# A nanobody against ribosomal protein uL23

A leucine on one of the target's helices lies at the centre of this site, within reach of all three binding loops (CDRs) of the starting nanobody. The target is large ribosomal subunit protein uL23 from Phycisphaeraceae, possibly a single domain of it. Every structure and binding outcome here is a computational prediction, not a measurement.

Target sequence: MLDATQIIKRPIITEKTTWEAGSRNRYAFEIHKDATKPQVAASIAKLYGVRVESVATMNRKGEAKRNRYGTTTTPTVKRAIVQLHAEDSIDLY

Starting nanobody, 114 residues: QVQLVETGGGLVQPGGSLRLSCTASGFISSSSPMTWYRQAPGKQRELVAVISKNDTFTNYTDSVRGRFTISRDNTKNMVYLQMNSLKPEDTAVYYCNVFLGDSWGQGTQVTVSS

In silico complex, binder last:
């Protein structure tokens, strides 16, 4: 079984995700490829001490890149959007 | 910006103990999970321990479970790593950070050698 620190890999911090965190209490993370919605919810709740209302997950397809030797594709990354209870928040930078 | 200062490292014999300390920037240390990592020569930095924001959850990499204890004092913005029963394999530079942080301190060297 994956540990919480293996499930949650990095925050996704952009202007859009920062706005959504401040205005809608939604937080975006890169997660382990085998992580499930319940595992993500449990991990965030444990690490940050917050109540998670819902989780959406999505796979981001790898990007093709050209080089001198041909085309390579970056790895597929899994993302989660985590909705917190209105009274809770997470500080991400 | 998070500022991180690690102290408490040193040279110790196998079976010995050390207590590492980490000073982190104010609010951020009290509002985030905190971690210890280590990096041995020629290896990638690896997670050692994590403690949750409110210290109700801790976890450890398997090689240190039962020997190391992570703790925090949010009133002092301090995170600690108590290392007992040290082995030569624990020799590394130890770093603290906020969970998923990308700013690093200088680290503190721990050397376990007879």
């Amino acid at each position: 079984m994956l540990d919480a620190t293996q499930i949650i890999k990095r925050p996704i911090i952009t202007e859009k995700t920062t706005w959504e965190a401040g205005s809608r209490n939604r937080y975006a993370f890169e997660i382990h490829k085998d992580a499930t919605k319940p595992q993500v919810a449990a991990s965030i709740a444990k690490l940050y001490g917050v109540r998670v209302e819902s989780v959406a997950t999505m796979n981001r397809k790898g990007e093709a890149k050209r080089n001198r030797y041909g085309t390579t594709t970056t790895p597929t990354v899994k993302r989660a959007i985590v909705q917190l209870h209105a009274e809770d928040s997470i500080d991400l930078y | 910006q998070v500022q991180l200062v690690e102290t408490g490292g040193g040279l110790v014999q196998p079976g010995g103990s050390l207590r590492l300390s980490c000073t982190a920037s104010g609010f951020i240390s009290s509002s985030s999970p905190m971690t210890w990592y280590r990096q041995a020569p020629g290896k990638q930095r690896e997670l050692v321990a994590v403690i949750s924001k409110n210290d109700t959850f801790t976890n450890y990499t398997d090689s240190v479970r039962g020997r190391f204890t992570i703790s925090r004092d949010n009133t002092k913005n301090m995170v600690y790593l108590q290392m007992n029963s040290l082995k030569p394999e624990d020799t590394a530079v130890y770093y603290c950070n906020v969970f998923l942080g990308d700013s690093w301190g200088q680290g503190t060297q721990v050397t376990v050698s007879s």

Numbering runs sequentially along each chain, with no antibody scheme. Mutations are always in the binder, and target residues are marked as such. Each trial is compared with the working design, the best so far.

The central leucine is target L47. At the start, binder P33 rests on it and on target Y48, while binder F99 spans target T5, I8 and L47. CDR2 reaches target K46 and D3, and binder L100 lies along the strand at target K9, R10 and P11.

## The helical face and its neighbours

Q: Trial 1. How do I28V, P33M and F99S together rate as a modification to binding?

A: Harmful, most likely: no reliable complex is predicted. In CDR1, V28 shortens a side chain that touched target Y93, and M33 replaces the compact proline on target L47 and Y48. In CDR3, S99 removes the ring covering target T5, I8 and L47. Lost hydrophobic packing is a plausible cause, but no single mutation can be blamed.

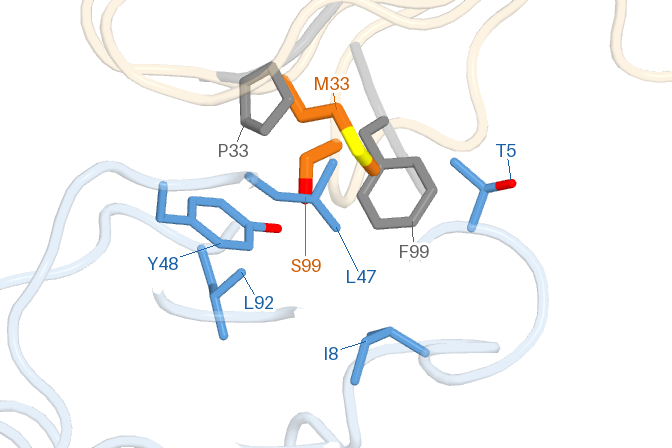
P33M and F99S laid onto the earlier pose near target T5, I8, L47 and Y48, with old side chains gray, new ones orange and target residues blue. Here and below, any dashes link polar atoms that lie close in one sampled model; the discussion ignores those that don't recur across predictions.

Q: Trial 2. Suppose S31N, S32L and F57Y were present. Would this be a poorer binder?

A: No, it is predicted to be a better one. Y57 in CDR2 keeps the packing on target K46 and L47 and adds a hydrogen bond to target D3, whose carboxylate suits a tyrosine hydroxyl. In CDR1, N31 loses a faint touch on target D91 and L32 retains one. The new bond is an attractive explanation, though it is not tested alone. All three mutations enter the working design.

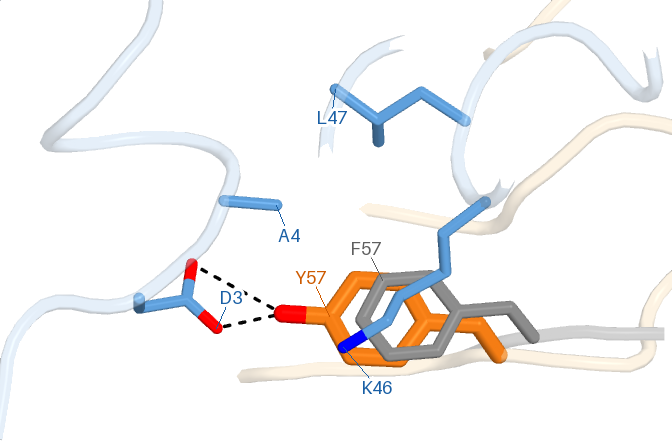
F57Y beside target D3, A4, K46 and L47.

Q: Trial 3. What is the binding consequence of P33V, S52N and L100F?

A: Reduced binding is predicted. V33 still meets target L47 and Y48. N52 in CDR2 trades packing on target L47 for a hydrogen bond to the backbone of target K46. F100 stays on the strand but loses target I8 and F29, which the leucine reaches in the working design. Binder K53 also lets go of target L47 and Y48, and binder F99 of target I8. Binder L32 settles on target D91, apparently too little compensation.

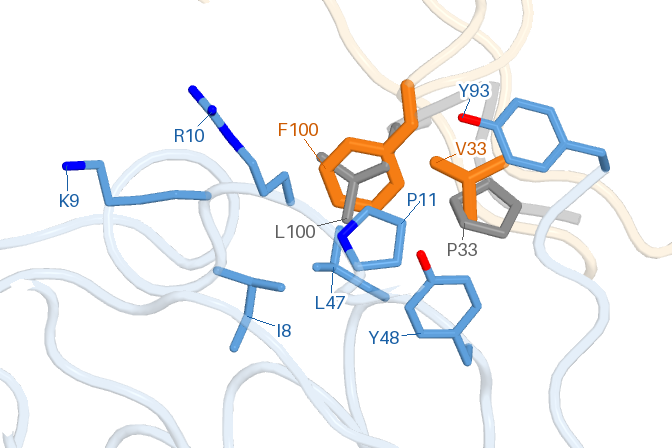
L100F and P33V with target I8, K9, R10, P11, L47 and Y48.

Q: Trial 4. Could N59T and L100V give the binder a tighter hold?

A: No, a looser hold is expected, and the binding pose becomes uncertain. N59 in CDR2 hydrogen-bonds to target D3, and L100 packs from target I8 through P11 and against F29. Both replacements are shorter and branch close to the backbone, so either may fail to reach its partners.

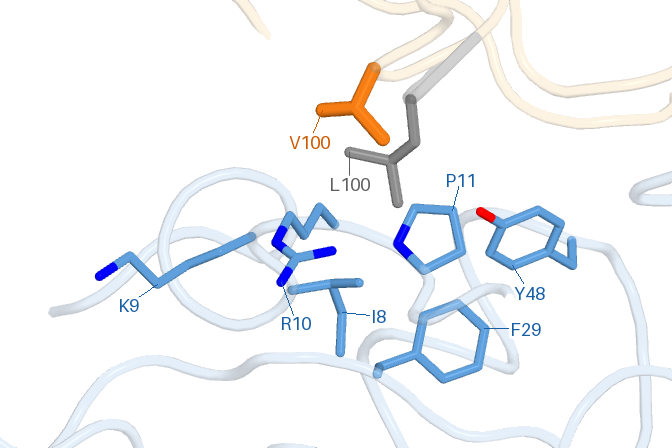
L100V near target I8, K9, R10, P11 and F29.

Q: Trial 5. Would V50W with F99L be an affinity-maturing change?

A: No, it sharply erodes predicted affinity, leaving no dependable pose. V50 in CDR2 and F99 both pack on target T5. Tryptophan may crowd that spot, while leucine offers less surface than the ring it replaces. The trial cannot separate these effects.

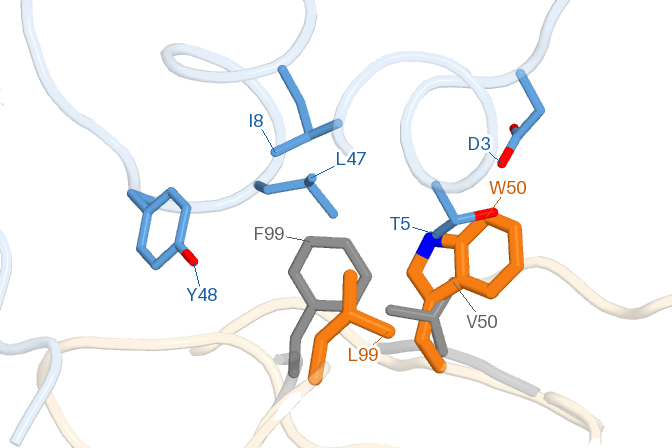
F99L and V50W laid onto the earlier pose, around target D3, T5, I8 and L47.

Q: Trial 6. True or false: S52R would boost affinity for the target.

A: False; predicted affinity falls steeply, and the binder has no convincing placement. This mutation stands alone, so the effect belongs to position 52. Serine fits against target L47. Arginine is probably too long for that space, and it brings positive charge close to target K46.

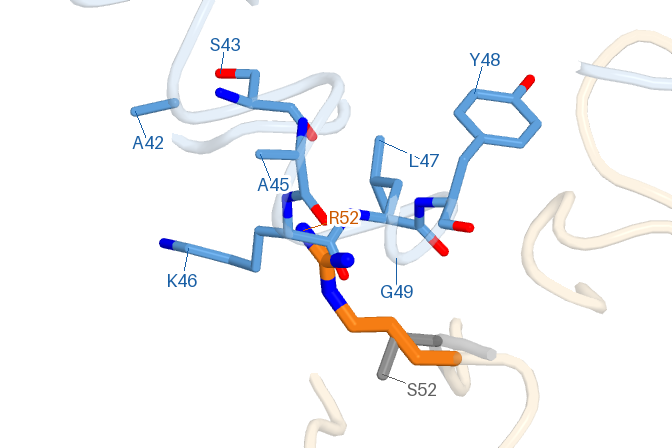
S52R laid onto the earlier pose, beside target S43, K46, L47 and Y48.

Q: Trial 7. How do N59P and F99D rate as a modification?

A: Very harmful, most likely, with no trustworthy complex modelled. Proline cannot donate the hydrogen bond that N59 gives target D3. Aspartate puts a charge where F99 covers target T5, I8 and L47, and burying charge against nonpolar side chains is usually costly. Either could account for the result.

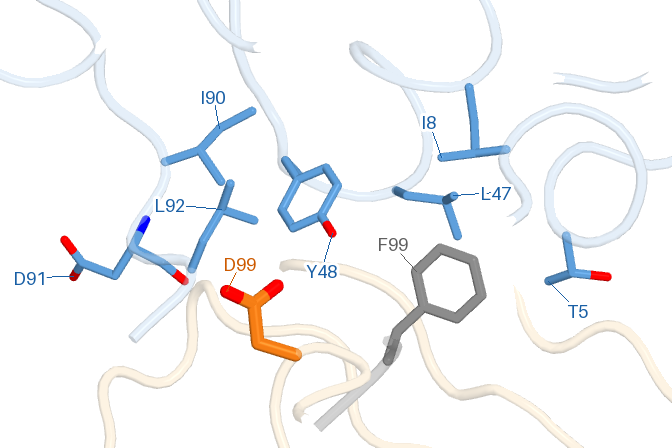
F99D laid onto the earlier pose, facing target T5, I8, L47 and Y48.

## The strand and the helix rim

Q: Trial 8. Suppose Y57V and L100A were present. Would this be a poorer binder?

A: Yes, a far poorer one by prediction, without a settled pose. Valine lacks both the hydroxyl that bonds to target D3 and the ring that lies on target K46 and L47. Alanine removes most of the side chain along the strand. Trimming both sides of the interface at once may leave too little contact.

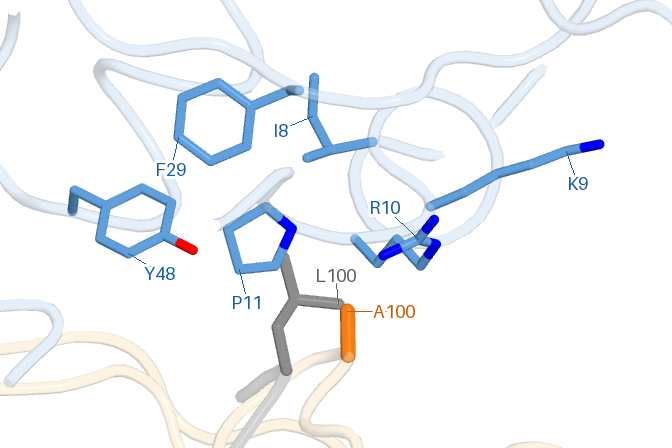
L100A near target I8, K9, R10, P11 and F29.

Q: Trial 9. What is the binding consequence of L100G with G101F?

A: Enhanced binding is predicted. G100 only grazes target K9, R10 and P11, but F101, at a position that had no steady contact, packs on target P11 and I13. Binder L32 also gains target Y48. The hydrophobic bulk of CDR3 moves along by one residue, and glycine's flexibility may help the ring reach these nonpolar partners. Both mutations are carried forward.

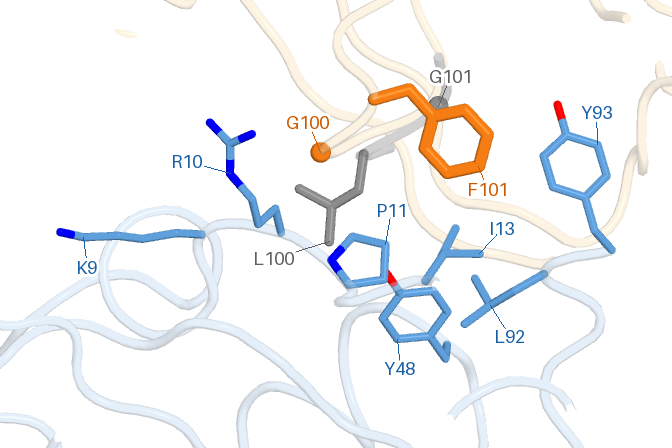
L100G and G101F with target K9, R10, P11 and I13.

Q: Trial 10. Could K53Y and F101Y tighten the hold?

A: No, the modelled hold stays similar. Y53 in CDR2 keeps packing on target Y48 but loses the backbone-to-backbone hydrogen bond with target L47. Y101 keeps target P11, gives up I13 and hydrogen-bonds to the backbone of target L92. Gains and losses may cancel, and neither mutation is kept.

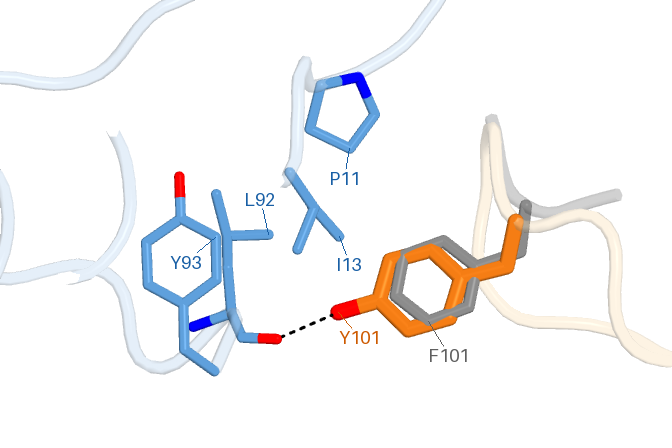
F101Y among target P11, I13, L92 and Y93.

Q: Trial 11. Would Y57W with F101M count as affinity-maturing?

A: No, predicted affinity stays flat. W57 loses the bond to target D3 but keeps target A4, K46 and L47 and extends to T5. M101 only brushes target I13 and L92, and binder L32 leaves target Y48. The larger ring may make up for these losses, which suggests that the bond from position 57 is replaceable. The working design is unchanged.

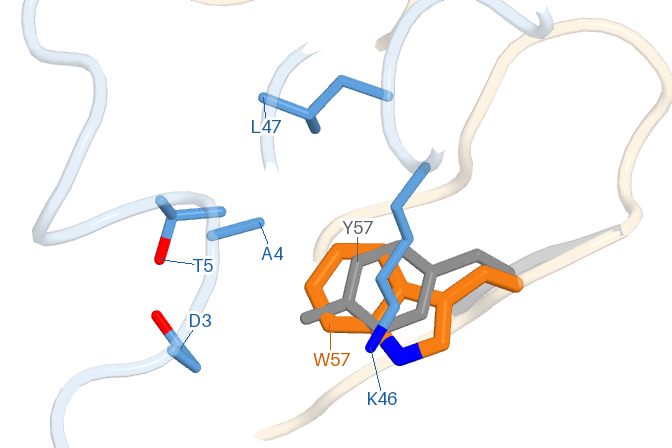
Y57W against target D3, A4, T5, K46 and L47.

Q: Trial 12. True or false: L32Y, Y57F and F101M would boost affinity.

A: False; computed affinity drops a long way. Y32 moves from target Y48 to D91 and Y93. F57 keeps target A4 and K46 but loses both D3 and L47, and M101 makes no lasting contact. Because M101 is tolerated alongside W57, the other mutations, or their combination with it, are the likelier cause.

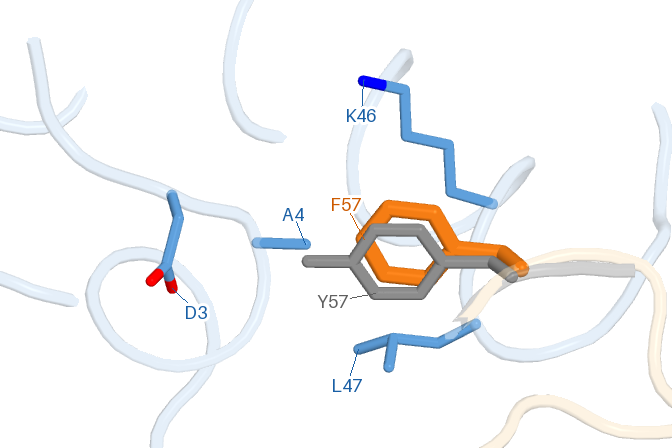
Y57F near target D3, A4, K46 and L47.

Q: Trial 13. How does S52N alone rate as a modification?

A: Beneficial, most likely. N52 keeps the packing on target L47 and hydrogen-bonds to the backbone of target K46. Binder K53 trades its bond with target L47 for packing and a bond to the backbone of target G49, while binder F101 leaves target P11. A modest amide seems to suit this helix end where arginine does not. The loss in trial 3 therefore probably reflects the accompanying mutations or the earlier background. S52N joins the working design.

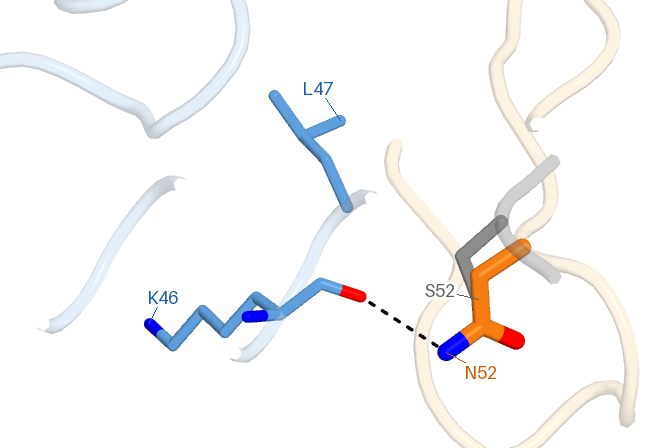
S52N beside target K46 and L47.

## The target's terminal loops and the adjoining patch

Q: Trial 14. Suppose S29N, P33G and N59Y were present. Would this be a poorer binder?

A: Yes, much poorer in the prediction, which finds no reliable pose. N29 enlarges a CDR1 serine that sits against target D91. G33 removes proline's rigidity and its packing on target L47 and Y48. Y59 puts a bulky ring where asparagine bonds to target D3. Any of these could disturb the fit.

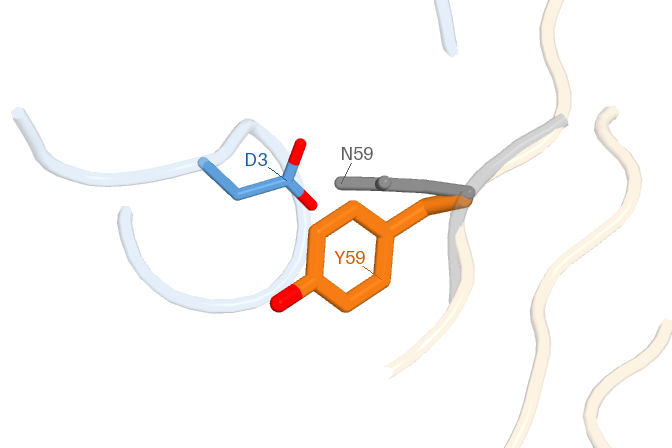
N59Y laid onto the earlier pose, next to target D3.

Q: Trial 15. What is the binding consequence of Y57K with F99L?

A: Greatly reduced binding is predicted, and the complex is poorly defined. Lysine could in principle pair with target D3, but it gives up the ring on target A4, K46 and L47 and brings like charge near K46. L99 removes another ring from target L47, so that leucine probably loses cover on both sides.

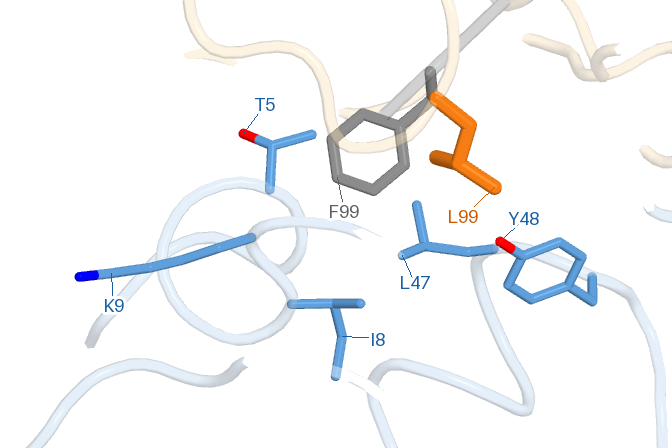
F99L near target T5, I8, L47 and Y48.

Q: Trial 16. Could F27Y and F99L tighten the hold?

A: No, a far looser hold is expected. Y27 in CDR1 turns a glancing touch on target Y93 into real packing. L99 keeps target T5 and L47 but misses I8, and binder K53 loses target G49. F99L is never tested alone, but every variant carrying it fares much worse, suggesting that this patch needs the reach of phenylalanine.

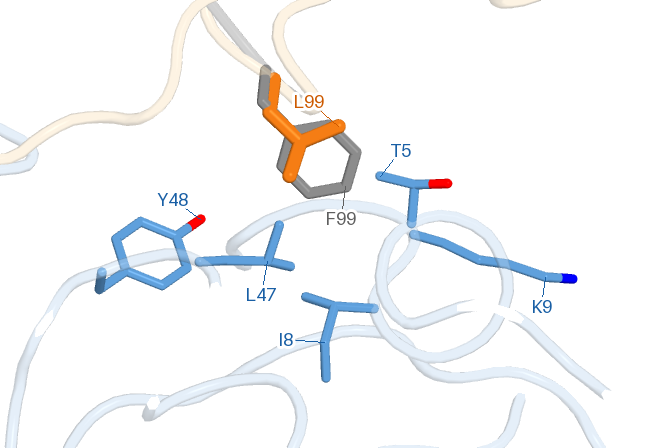
F99L with target T5, I8, K9 and L47.

Q: Trial 17. Would F27A, K53S and G100T be affinity-maturing?

A: No, they erode predicted affinity. A27 loses the faint contact with target Y93, and S53 loses both packing and hydrogen bonding at target G49. T100 does pack on target R10 and P11, and binder N31 gains a bond to the backbone of target S89. The shortened side chains may cost more than these gains repay, or threonine may stiffen CDR3 unhelpfully.

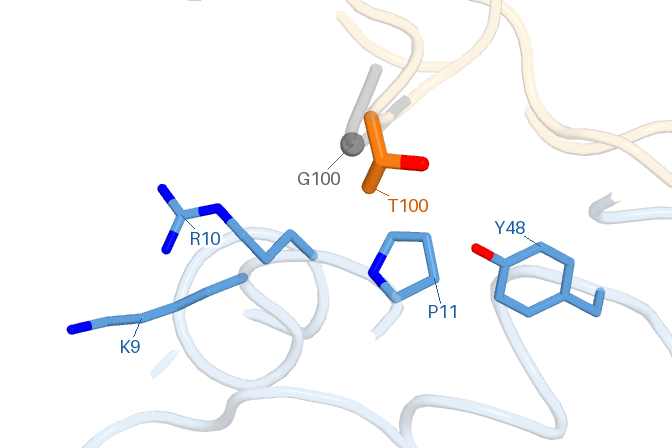
G100T beside target K9, R10 and P11.

Q: Trial 18. True or false: S30R would boost affinity.

A: False; predicted affinity stays level. Neither serine nor arginine at this CDR1 position makes steady contact with the target, so the new charge seems to find no partner. Binder K53 loses its bond to target G49 at little apparent cost. The mutation is not kept.

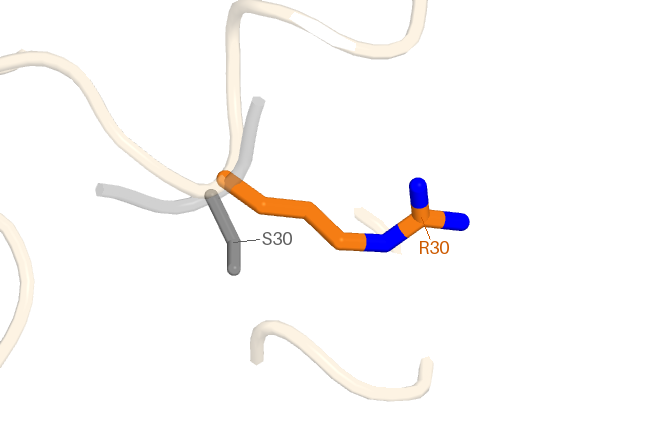
S30R, with no target residue close enough to be drawn.

Q: Trial 19. How does S30R together with D55K rate as a modification?

A: Beneficial, most likely. R30 now packs on target D91, an acidic residue that suits arginine, and binder N31 bonds to the backbone of target S89 and D91. Binder K53 leaves target G49. Since S30R alone is neutral, D55K appears to make the difference, by itself or with R30. Position 55 in CDR2 has no steady contact before or after, so the contacts do not explain how. Both mutations are kept.

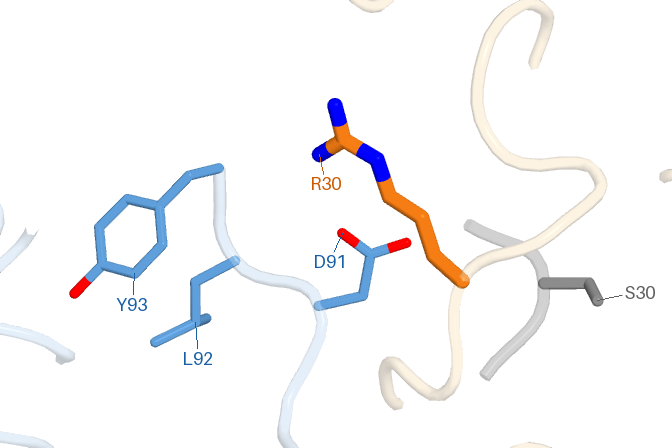
S30R near target D91, L92 and Y93.

## What this target wants from a binder

The design from trial 19 is the best overall and is predicted to bind far better than the start, with a confidently modelled interface. It carries S30R, S31N, S32L, S52N, D55K, F57Y, L100G and G101F.

Final sequence: QVQLVETGGGLVQPGGSLRLSCTASGFISRNLPMTWYRQAPGKQRELVAVINKNKTYTNYTDSVRGRFTISRDNTKNMVYLQMNSLKPEDTAVYYCNVFGFDSWGQGTQVTVSS

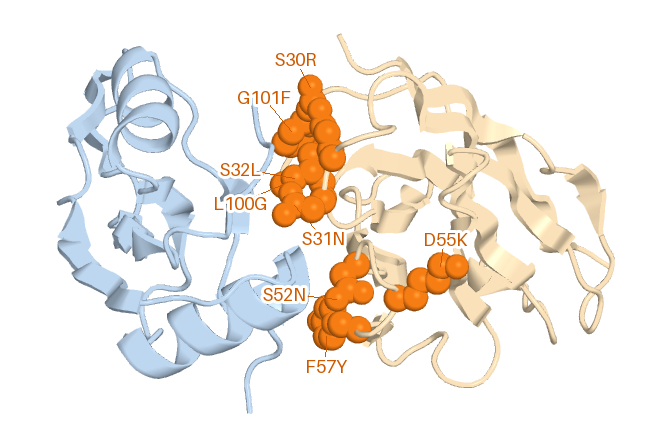
The whole final complex, with the target pale blue, the binder pale orange and side chains that differ from the start as orange spheres.

The predictions favor a nonpolar core with hydrogen bonds around its edge. In the core, binder F99 covers target T5, I8 and L47, and binder P33 and L32 meet target Y48. Binder V50 and the binder's own framework L47 rest on target T5.

At the edge, they favor asparagine at binder 52 for the backbone of target K46, and asparagine at 59 for target D3. Binder 57 suits an aromatic ring with extra reach: tyrosine bonds to target D3, and tryptophan appears to substitute through broader packing. Binder R30 and N31 engage the loop at target S89 and D91, in the company of K55. G100 with F101 is also favored, although neither makes a firm contact in the final model.

The clearest thing to avoid is arginine at binder 52. The predictions also disfavor replacing F99, P33 or N59, putting tryptophan at 50 and removing the ring at 57, though that evidence comes only from mutations made in combination.